# Nanobody substitutions against a Methylobacterium phage tail protein

The target was a phage tail protein from Methylobacterium, possibly a single domain of it.

Target sequence: MAEFDIKGVTYRSGKMVGLTQIHVLRRAAPVIKPLFSGMATGMTPDVAGAIIEGLGELPDEKMNYILDHTLAVVEMKQDDQRWAKIKSTNGMAFMFDEIGRNGLLMLTISAYVLYDNYYPLFLEAPLLFSGGGQFQLPN

Starting nanobody, numbered sequentially along the chain: QVQLQESGGGLVQAGGSLRLSCKASGITVSDYMMTWYRQAPGKERELVALIFRSGLIFTVDSVKGRFTISRDNVQNTVYLEMNNLKPEDTAVYYCNAENFRTELEYWGQGTQVTVSS

Predicted structure:
């Protein structure tokens, strides 16, 4: 699991598994593929901001799908050094009001999950991020 | 009919500058995420810079500080200002317009930029 900090709070990202990986990738690839192609190093505030902006450009149904599944694999570090999931087991509720009430925080966490889950795969197999072609001639 | 027309490419010596233009017709550039890509021979097409509908800009690390994307909504044109050009910037540069909500995407034909040492 990869750790990341947002405003003094430590989170960690698990991995999405099975068909969820594919369904999330199909929806997120238009946003993350071009950004991953332009990265020289790891996640930066500029890259995170661009992912957040790109997620907001998606149709709401795709954005919500991505949020639902990315946030489901996130844990927040507690004061006693334990890790607690930020979503309930069935995915229906947030376990922490400060996250569930903060759309920007949710998008930020989701951006880090997408990076952790897909950037290694992008480096290994970038063609999996293509939507059916490289580019098309103009009309 | 939608058309994106790139211009402003050419041959330039290392350290020089060029400004690429992407003039759109049939669409309004502010309704789209506008992106410059480039492709060198034998390489994959790569992102250079983009401007979201909101106006937020992202520039890739390899050209950050040297290239600047901008949008002129009155002229319906997107620009790529390229400074301190290097031989590795040699490529065909493509303009792209994409709207994720309508799933519409358009490409220009490309303009060649060649940077000699």

All structures and binding outcomes here were predictions, with no affinity measurements behind them.

## 1. Phe100His/Arg101Asn

The CDR3 mutant Phe100His/Arg101Asn was predicted to weaken binding severely. In the starting nanobody, Phe100 lay against the target's Pro30, Val31, Glu57 and Leu58, while Arg101 rested on target Leu58 and formed a salt bridge with Asp60. The mutant could not be placed reliably on the target. A more polar ring may have suited this largely nonpolar patch poorly, and asparagine lacked the charge for the salt bridge, but the two effects could not be separated.

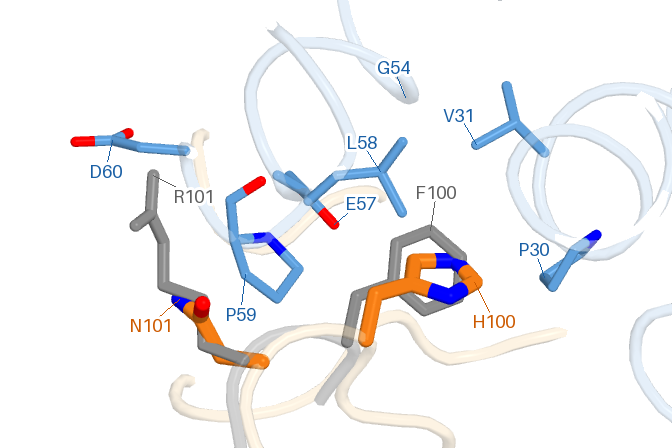
Phe100His/Arg101Asn near target Pro30, Val31 and Glu57 to Asp60, with old side chains in gray, new ones in orange and target residues in blue. Each close-up shows one of several predicted models, with close polar atoms joined by dashes; the text follows the consensus of the predictions, so the two can differ.

## 2. Phe52Met/Ser54His

With Phe52Met/Ser54His in CDR2, the modelled interface deteriorated sharply. The binder's Phe52 had covered Ala50, Glu53, Gly54 and Glu57 along a target helix, and Ser54 had hydrogen-bonded to Glu53. No dependable binding mode emerged. Small alanine and glycine residues leave room for a flat ring, which flexible methionine may have replaced poorly, though the bulkier histidine could equally have been responsible.

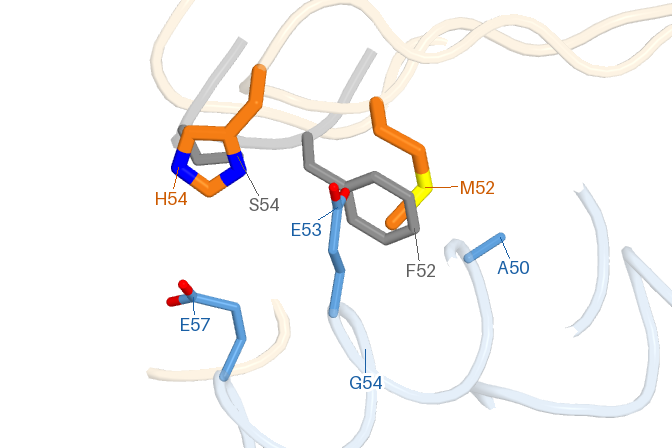
Phe52Met/Ser54His beside target Ala50, Glu53, Gly54 and Glu57.

## 3. Phe100Leu

Phe100Leu, alone in CDR3, was predicted to be neutral. Leucine kept the contacts with target Pro30 and Glu57, and touched Gly54 while giving up Val31 and Leu58. The binder's framework Trp107 also lost contact with target Phe135. A branched hydrophobic side chain could apparently stand in for the ring here, but without a gain the starting design was retained.

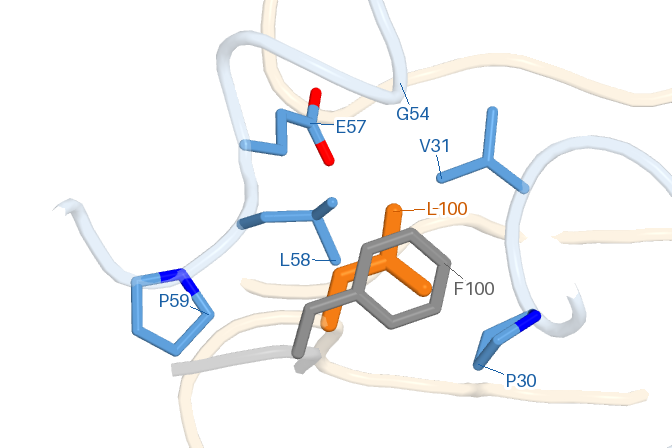
Phe100Leu among target Pro30, Val31, Gly54, Glu57, Leu58 and Pro59.

## 4. Arg101Trp/Glu103Gln

The CDR3 pair Arg101Trp/Glu103Gln was expected to give a far weaker binder. The original residues had formed salt bridges, Arg101 with target Asp60 and Glu103 with target Lys62. Both charges were removed, and the model no longer settled on a trustworthy complex. Lost charge pairing and the bulk of tryptophan were both plausible causes.

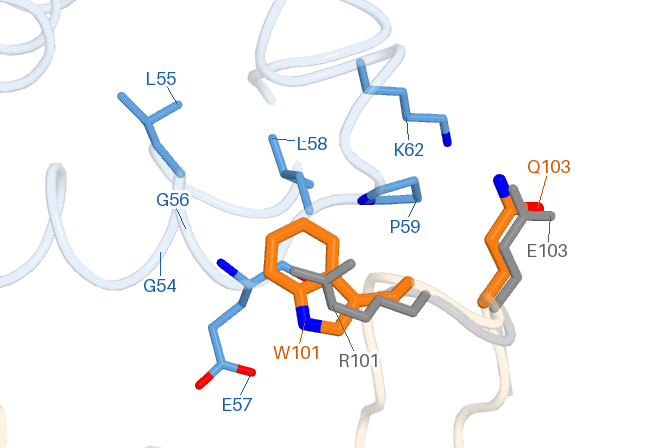
Arg101Trp/Glu103Gln laid onto the earlier design's pose, near target Gly54 to Pro59 and Lys62.

## 5. Met33Arg/Glu103Asp

Met33Arg/Glu103Asp, in CDR1 and CDR3 respectively, was predicted to strengthen binding and became the best design so far. Met33 had made no steady contact, whereas the long arginine just reached target Pro30, Pro34 and Glu57. Asp103, though shorter than glutamate, preserved the salt bridge to target Lys62, and the binder's framework Asp61 stopped resting against target Ala40. A positive charge near Glu57 may have helped, but the new contacts were faint and neither substitution was tested alone.

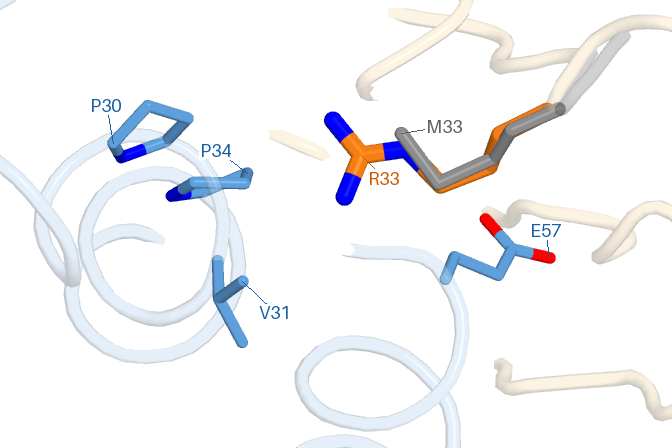
Met33Arg near target Pro30, Val31, Pro34 and Glu57.

## 6. Leu50Ile/Phe100Tyr

Combining Leu50Ile in CDR2 with Phe100Tyr in CDR3 was predicted to be deleterious. Isoleucine, like leucine, only grazed target Leu35. Tyrosine kept most of the phenylalanine contacts and added a hydrogen bond to the backbone of target Pro30, but both it and the binder's Phe52 lost touch with target Gly54. Binder Asp61 regained target Ala40. The hydroxyl may have disturbed the close fit over the glycine, although an effect of isoleucine could not be excluded.

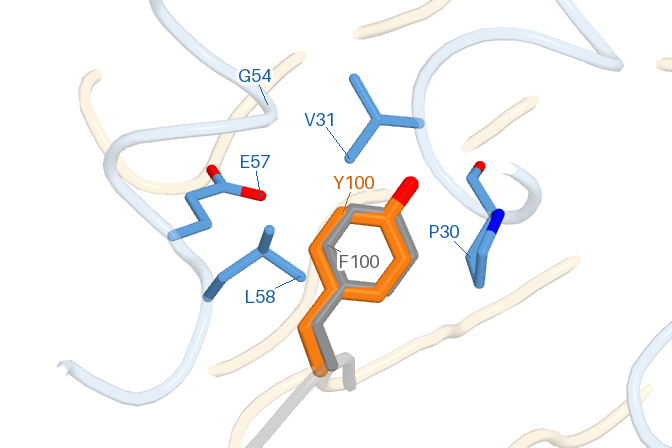
Phe100Tyr with target Pro30, Val31, Gly54, Glu57 and Leu58.

## 7. Ser54Tyr/Phe58Asn

The CDR2 mutant Ser54Tyr/Phe58Asn was expected to be a much weaker binder. Ser54 had supplied the hydrogen bond to target Glu53, and the binder's Phe58 had nestled among target Leu35, Asp46, Val47 and Ala50. The mutant's position on the target was too uncertain to interpret. Asparagine probably left that mostly hydrophobic surface poorly covered, and tyrosine may have been too large for the serine's place.

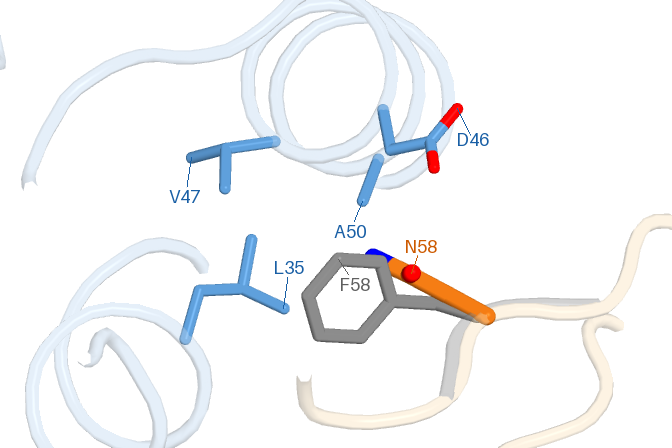
Phe58Asn laid onto the earlier design's pose, beside target Leu35, Asp46, Val47 and Ala50.

## 8. Phe100Leu

Phe100Leu, now in the Arg33/Asp103 background, was predicted to be beneficial and was carried forward. Leucine held on to target Gly54, Glu57 and Leu58 but withdrew from Pro30 and Val31. Meanwhile, the binder's Arg33 gained a hydrogen bond to the Pro30 backbone. The smaller side chain may have let arginine settle there, which would explain why the same substitution had made no difference alongside Met33.

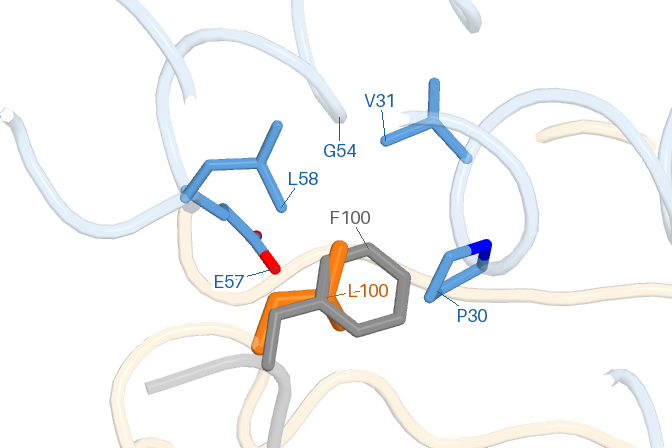
Phe100Leu beside target Pro30, Val31, Gly54, Glu57 and Leu58.

## 9. Asp103Gln

Asp103Gln in CDR3 left the modelled interface about as good as before, and aspartate was kept. The salt bridge to target Lys62 gave way to a glancing contact, and the binder's Phe52 lost target Glu57. That salt bridge therefore seemed to contribute little. In hindsight, this cast suspicion on Arg101Trp in the fourth mutant, although the background differed.

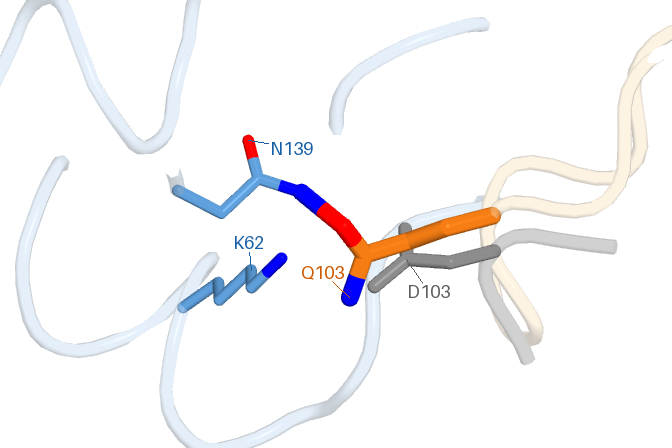
Asp103Gln with target Lys62 and Asn139.

## 10. Phe52Lys

The single CDR2 substitution Phe52Lys was predicted to be strongly deleterious. The ring had lain across target Ala50, Glu53, Gly54 and Glu57, and with lysine no credible docking arrangement remained. The glutamates might have seemed inviting partners for a positive charge, but this position apparently needed a broad nonpolar face against the helix. Here the predicted loss could be assigned to position 52 alone.

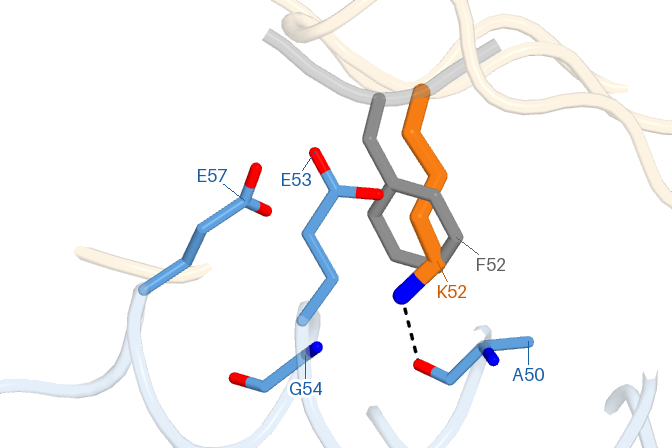
Phe52Lys beside target Ala50, Glu53, Gly54 and Glu57.

## 11. Glu98Phe/Leu100Phe

With Glu98Phe/Leu100Phe in CDR3, the modelled interface improved, and this mutant became the best design so far. Glu98 had only brushed target Pro30, whereas phenylalanine sat against it, a common pairing of aromatic and proline rings. The restored Phe100 recovered target Pro30 and Val31 while keeping Gly54, Glu57 and Leu58. The binder's Arg33 retained its hydrogen bond, so that bond did not strictly require Leu100.

Elsewhere, binder Arg53 exchanged a backbone hydrogen bond to target Glu57 for a salt bridge, Phe52 lost Glu57, and Arg101 lost a hydrogen bond to the target's Leu58 backbone. Fuller hydrophobic cover around Pro30 probably outweighed these losses, with the credit belonging to the pair.

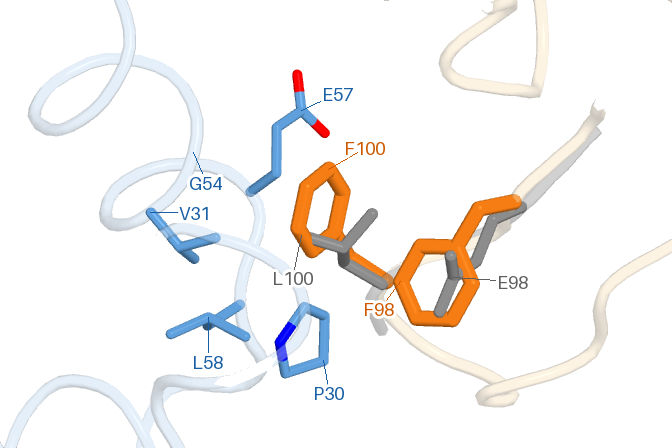
Glu98Phe/Leu100Phe with target Pro30, Val31, Gly54, Glu57 and Leu58.

## 12. Phe100Val

Phe100Val in CDR3 was predicted to weaken binding. Valine reached only target Glu57 and Leu58, leaving Pro30, Val31 and Gly54. The binder's Arg53 reverted from its salt bridge to a backbone hydrogen bond with Glu57, and framework Leu47 lost target Leu35. Hydrophobicity alone was evidently insufficient, as valine seemed too short to span the patch.

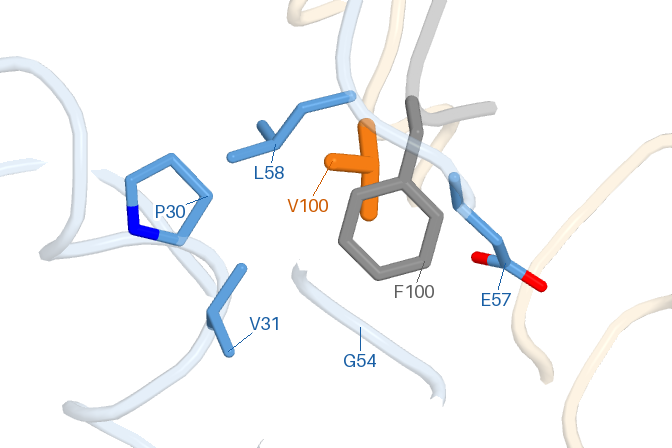
Phe100Val among target Pro30, Val31, Gly54, Glu57 and Leu58.

## 13. Arg33Tyr/Arg101Trp

Arg33Tyr in CDR1, together with Arg101Trp in CDR3, was expected to give a far weaker binder. Arg33 had hydrogen-bonded to the target's Pro30 backbone, and Arg101 by now leaned on Pro59 in a target loop. No reliable complex was obtained. Trading two flexible cations for rigid rings may have spoiled both the fit and the attraction to acidic target residues. Tryptophan at 101 had again accompanied a large predicted loss, but again with another substitution.

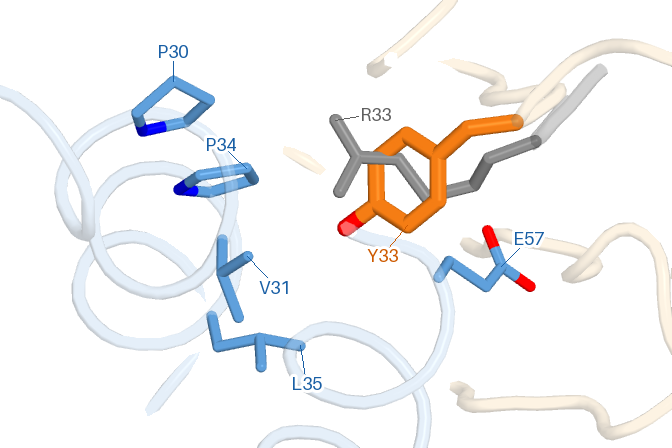
Arg33Tyr near target Pro30, Val31, Pro34, Leu35 and Glu57.

## 14. Phe52Tyr/Arg101Phe

With Phe52Tyr in CDR2 and Arg101Phe in CDR3, the modelled interface deteriorated drastically. Phe52 had covered target Ala50, Glu53 and Gly54, and Arg101 had touched Pro59, but the mutant's orientation was unresolved. There may have been no room for a hydroxyl against the helix. Alternatively, another aromatic replacement for Arg101 may have been enough to cause the loss.

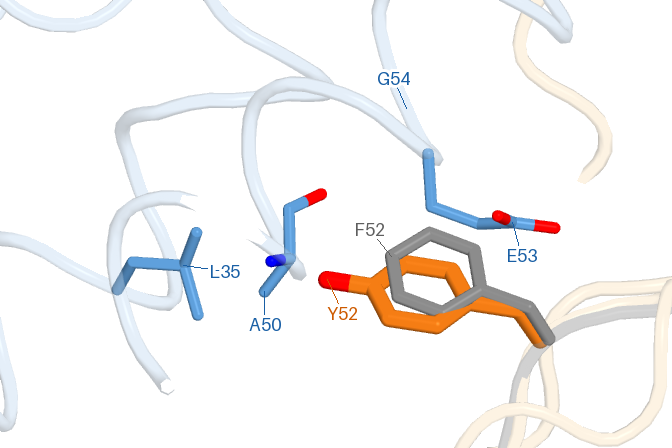
Phe52Tyr laid onto the earlier design's pose, near target Leu35, Ala50, Glu53 and Gly54.

## 15. Phe100Asp

Phe100Asp in CDR3 was predicted to weaken binding greatly. Of the ring's contacts, aspartate kept only target Leu58, and it brought a negative charge close to target Glu57. The nanobody shifted, with its Arg33, Phe52 and Arg53 making new contacts to Glu57, while its Leu47 lost target Leu35 and its Asp61 lost a hydrogen bond to target Thr41. Charge repulsion and lost hydrophobic cover were the likely causes.

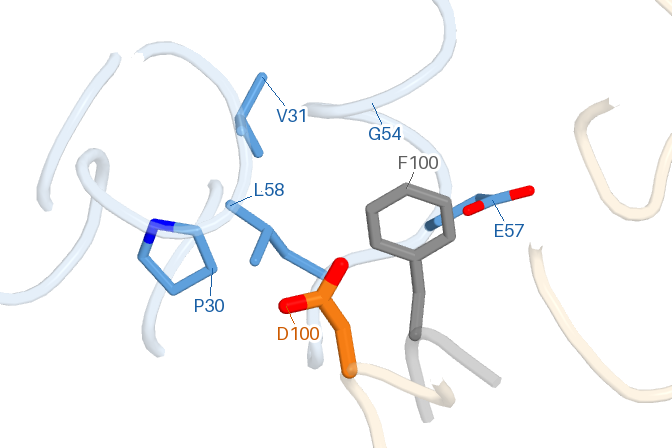
Phe100Asp with target Pro30, Val31, Gly54, Glu57 and Leu58.

## 16. Phe52Leu/Phe100Leu

Phe52Leu/Phe100Leu, spanning CDR2 and CDR3, was expected to be a weaker binder. Leu52 kept target Ala50 and Glu53 but lost Gly54, and Leu100 gave up only Val31. The binder's Phe58 lost target Asp46 and Ala50, and its Leu47 lost Leu35. New contacts from binder Leu56 to target Gly49 and Ala50, and from binder Glu44 to target Ser130, did not compensate. Since Leu100 had been tolerated earlier, Leu52 was the likelier cause, though it was not isolated.

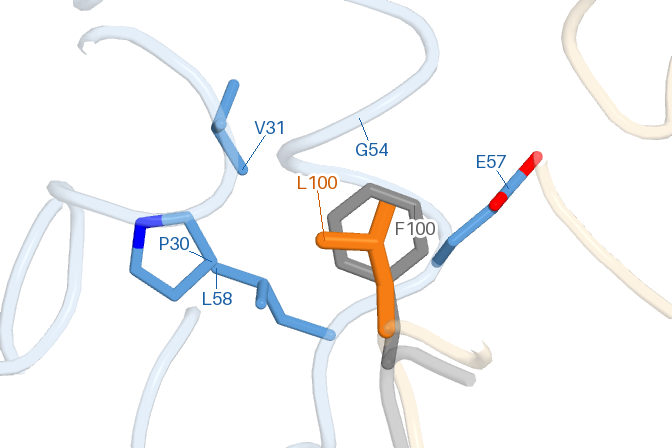
Phe100Leu near target Pro30, Val31, Gly54, Glu57 and Leu58.

## The final design

The best design overall was the eleventh mutant, which differed from the start by Met33Arg/Glu98Phe/Glu103Asp. It was expected to be a much stronger binder than the starting nanobody, and its interface was modelled with confidence.

Final sequence: QVQLQESGGGLVQAGGSLRLSCKASGITVSDYRMTWYRQAPGKERELVALIFRSGLIFTVDSVKGRFTISRDNVQNTVYLEMNNLKPEDTAVYYCNAFNFRTDLEYWGQGTQVTVSS

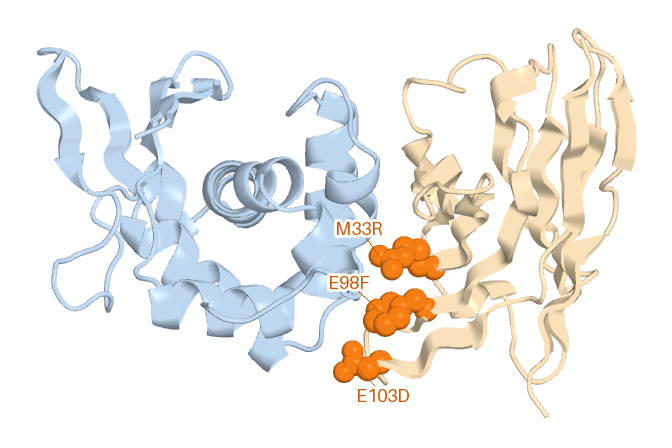
The whole final complex, with the target in pale blue, the binder in pale orange and side chains that differ from the start as orange spheres.

## What this target wants from a binder

The predictions favored broad hydrophobic side chains against the target's helices. Binder Phe52 covered target Ala50, Glu53 and Gly54, Phe58 lay between Leu35 and Val47, and Leu47 met Pro34 and Leu35. Position 100 needed enough nonpolar reach to bridge target Gly54 and Leu58 or approach Pro30. Leucine could serve there, but the best combination was Phe100 with Phe98 against Pro30.

Around this core, the favored design placed Arg33 at the target's Pro30 backbone, Arg53 at Glu57, Ser54 at Glu53 and Arg101 at Pro59. Framework Asp61 and Lys64 paired with target Thr41 and Asp46, but were never varied. The charge at binder position 103 appeared dispensable.

The predictions argued most directly against lysine at binder position 52, and against aspartate or the short valine at 100. Other replacements of Phe52, larger residues at 54, asparagine at 58 and any loss of Arg101 were also disfavored, though only ever in paired substitutions.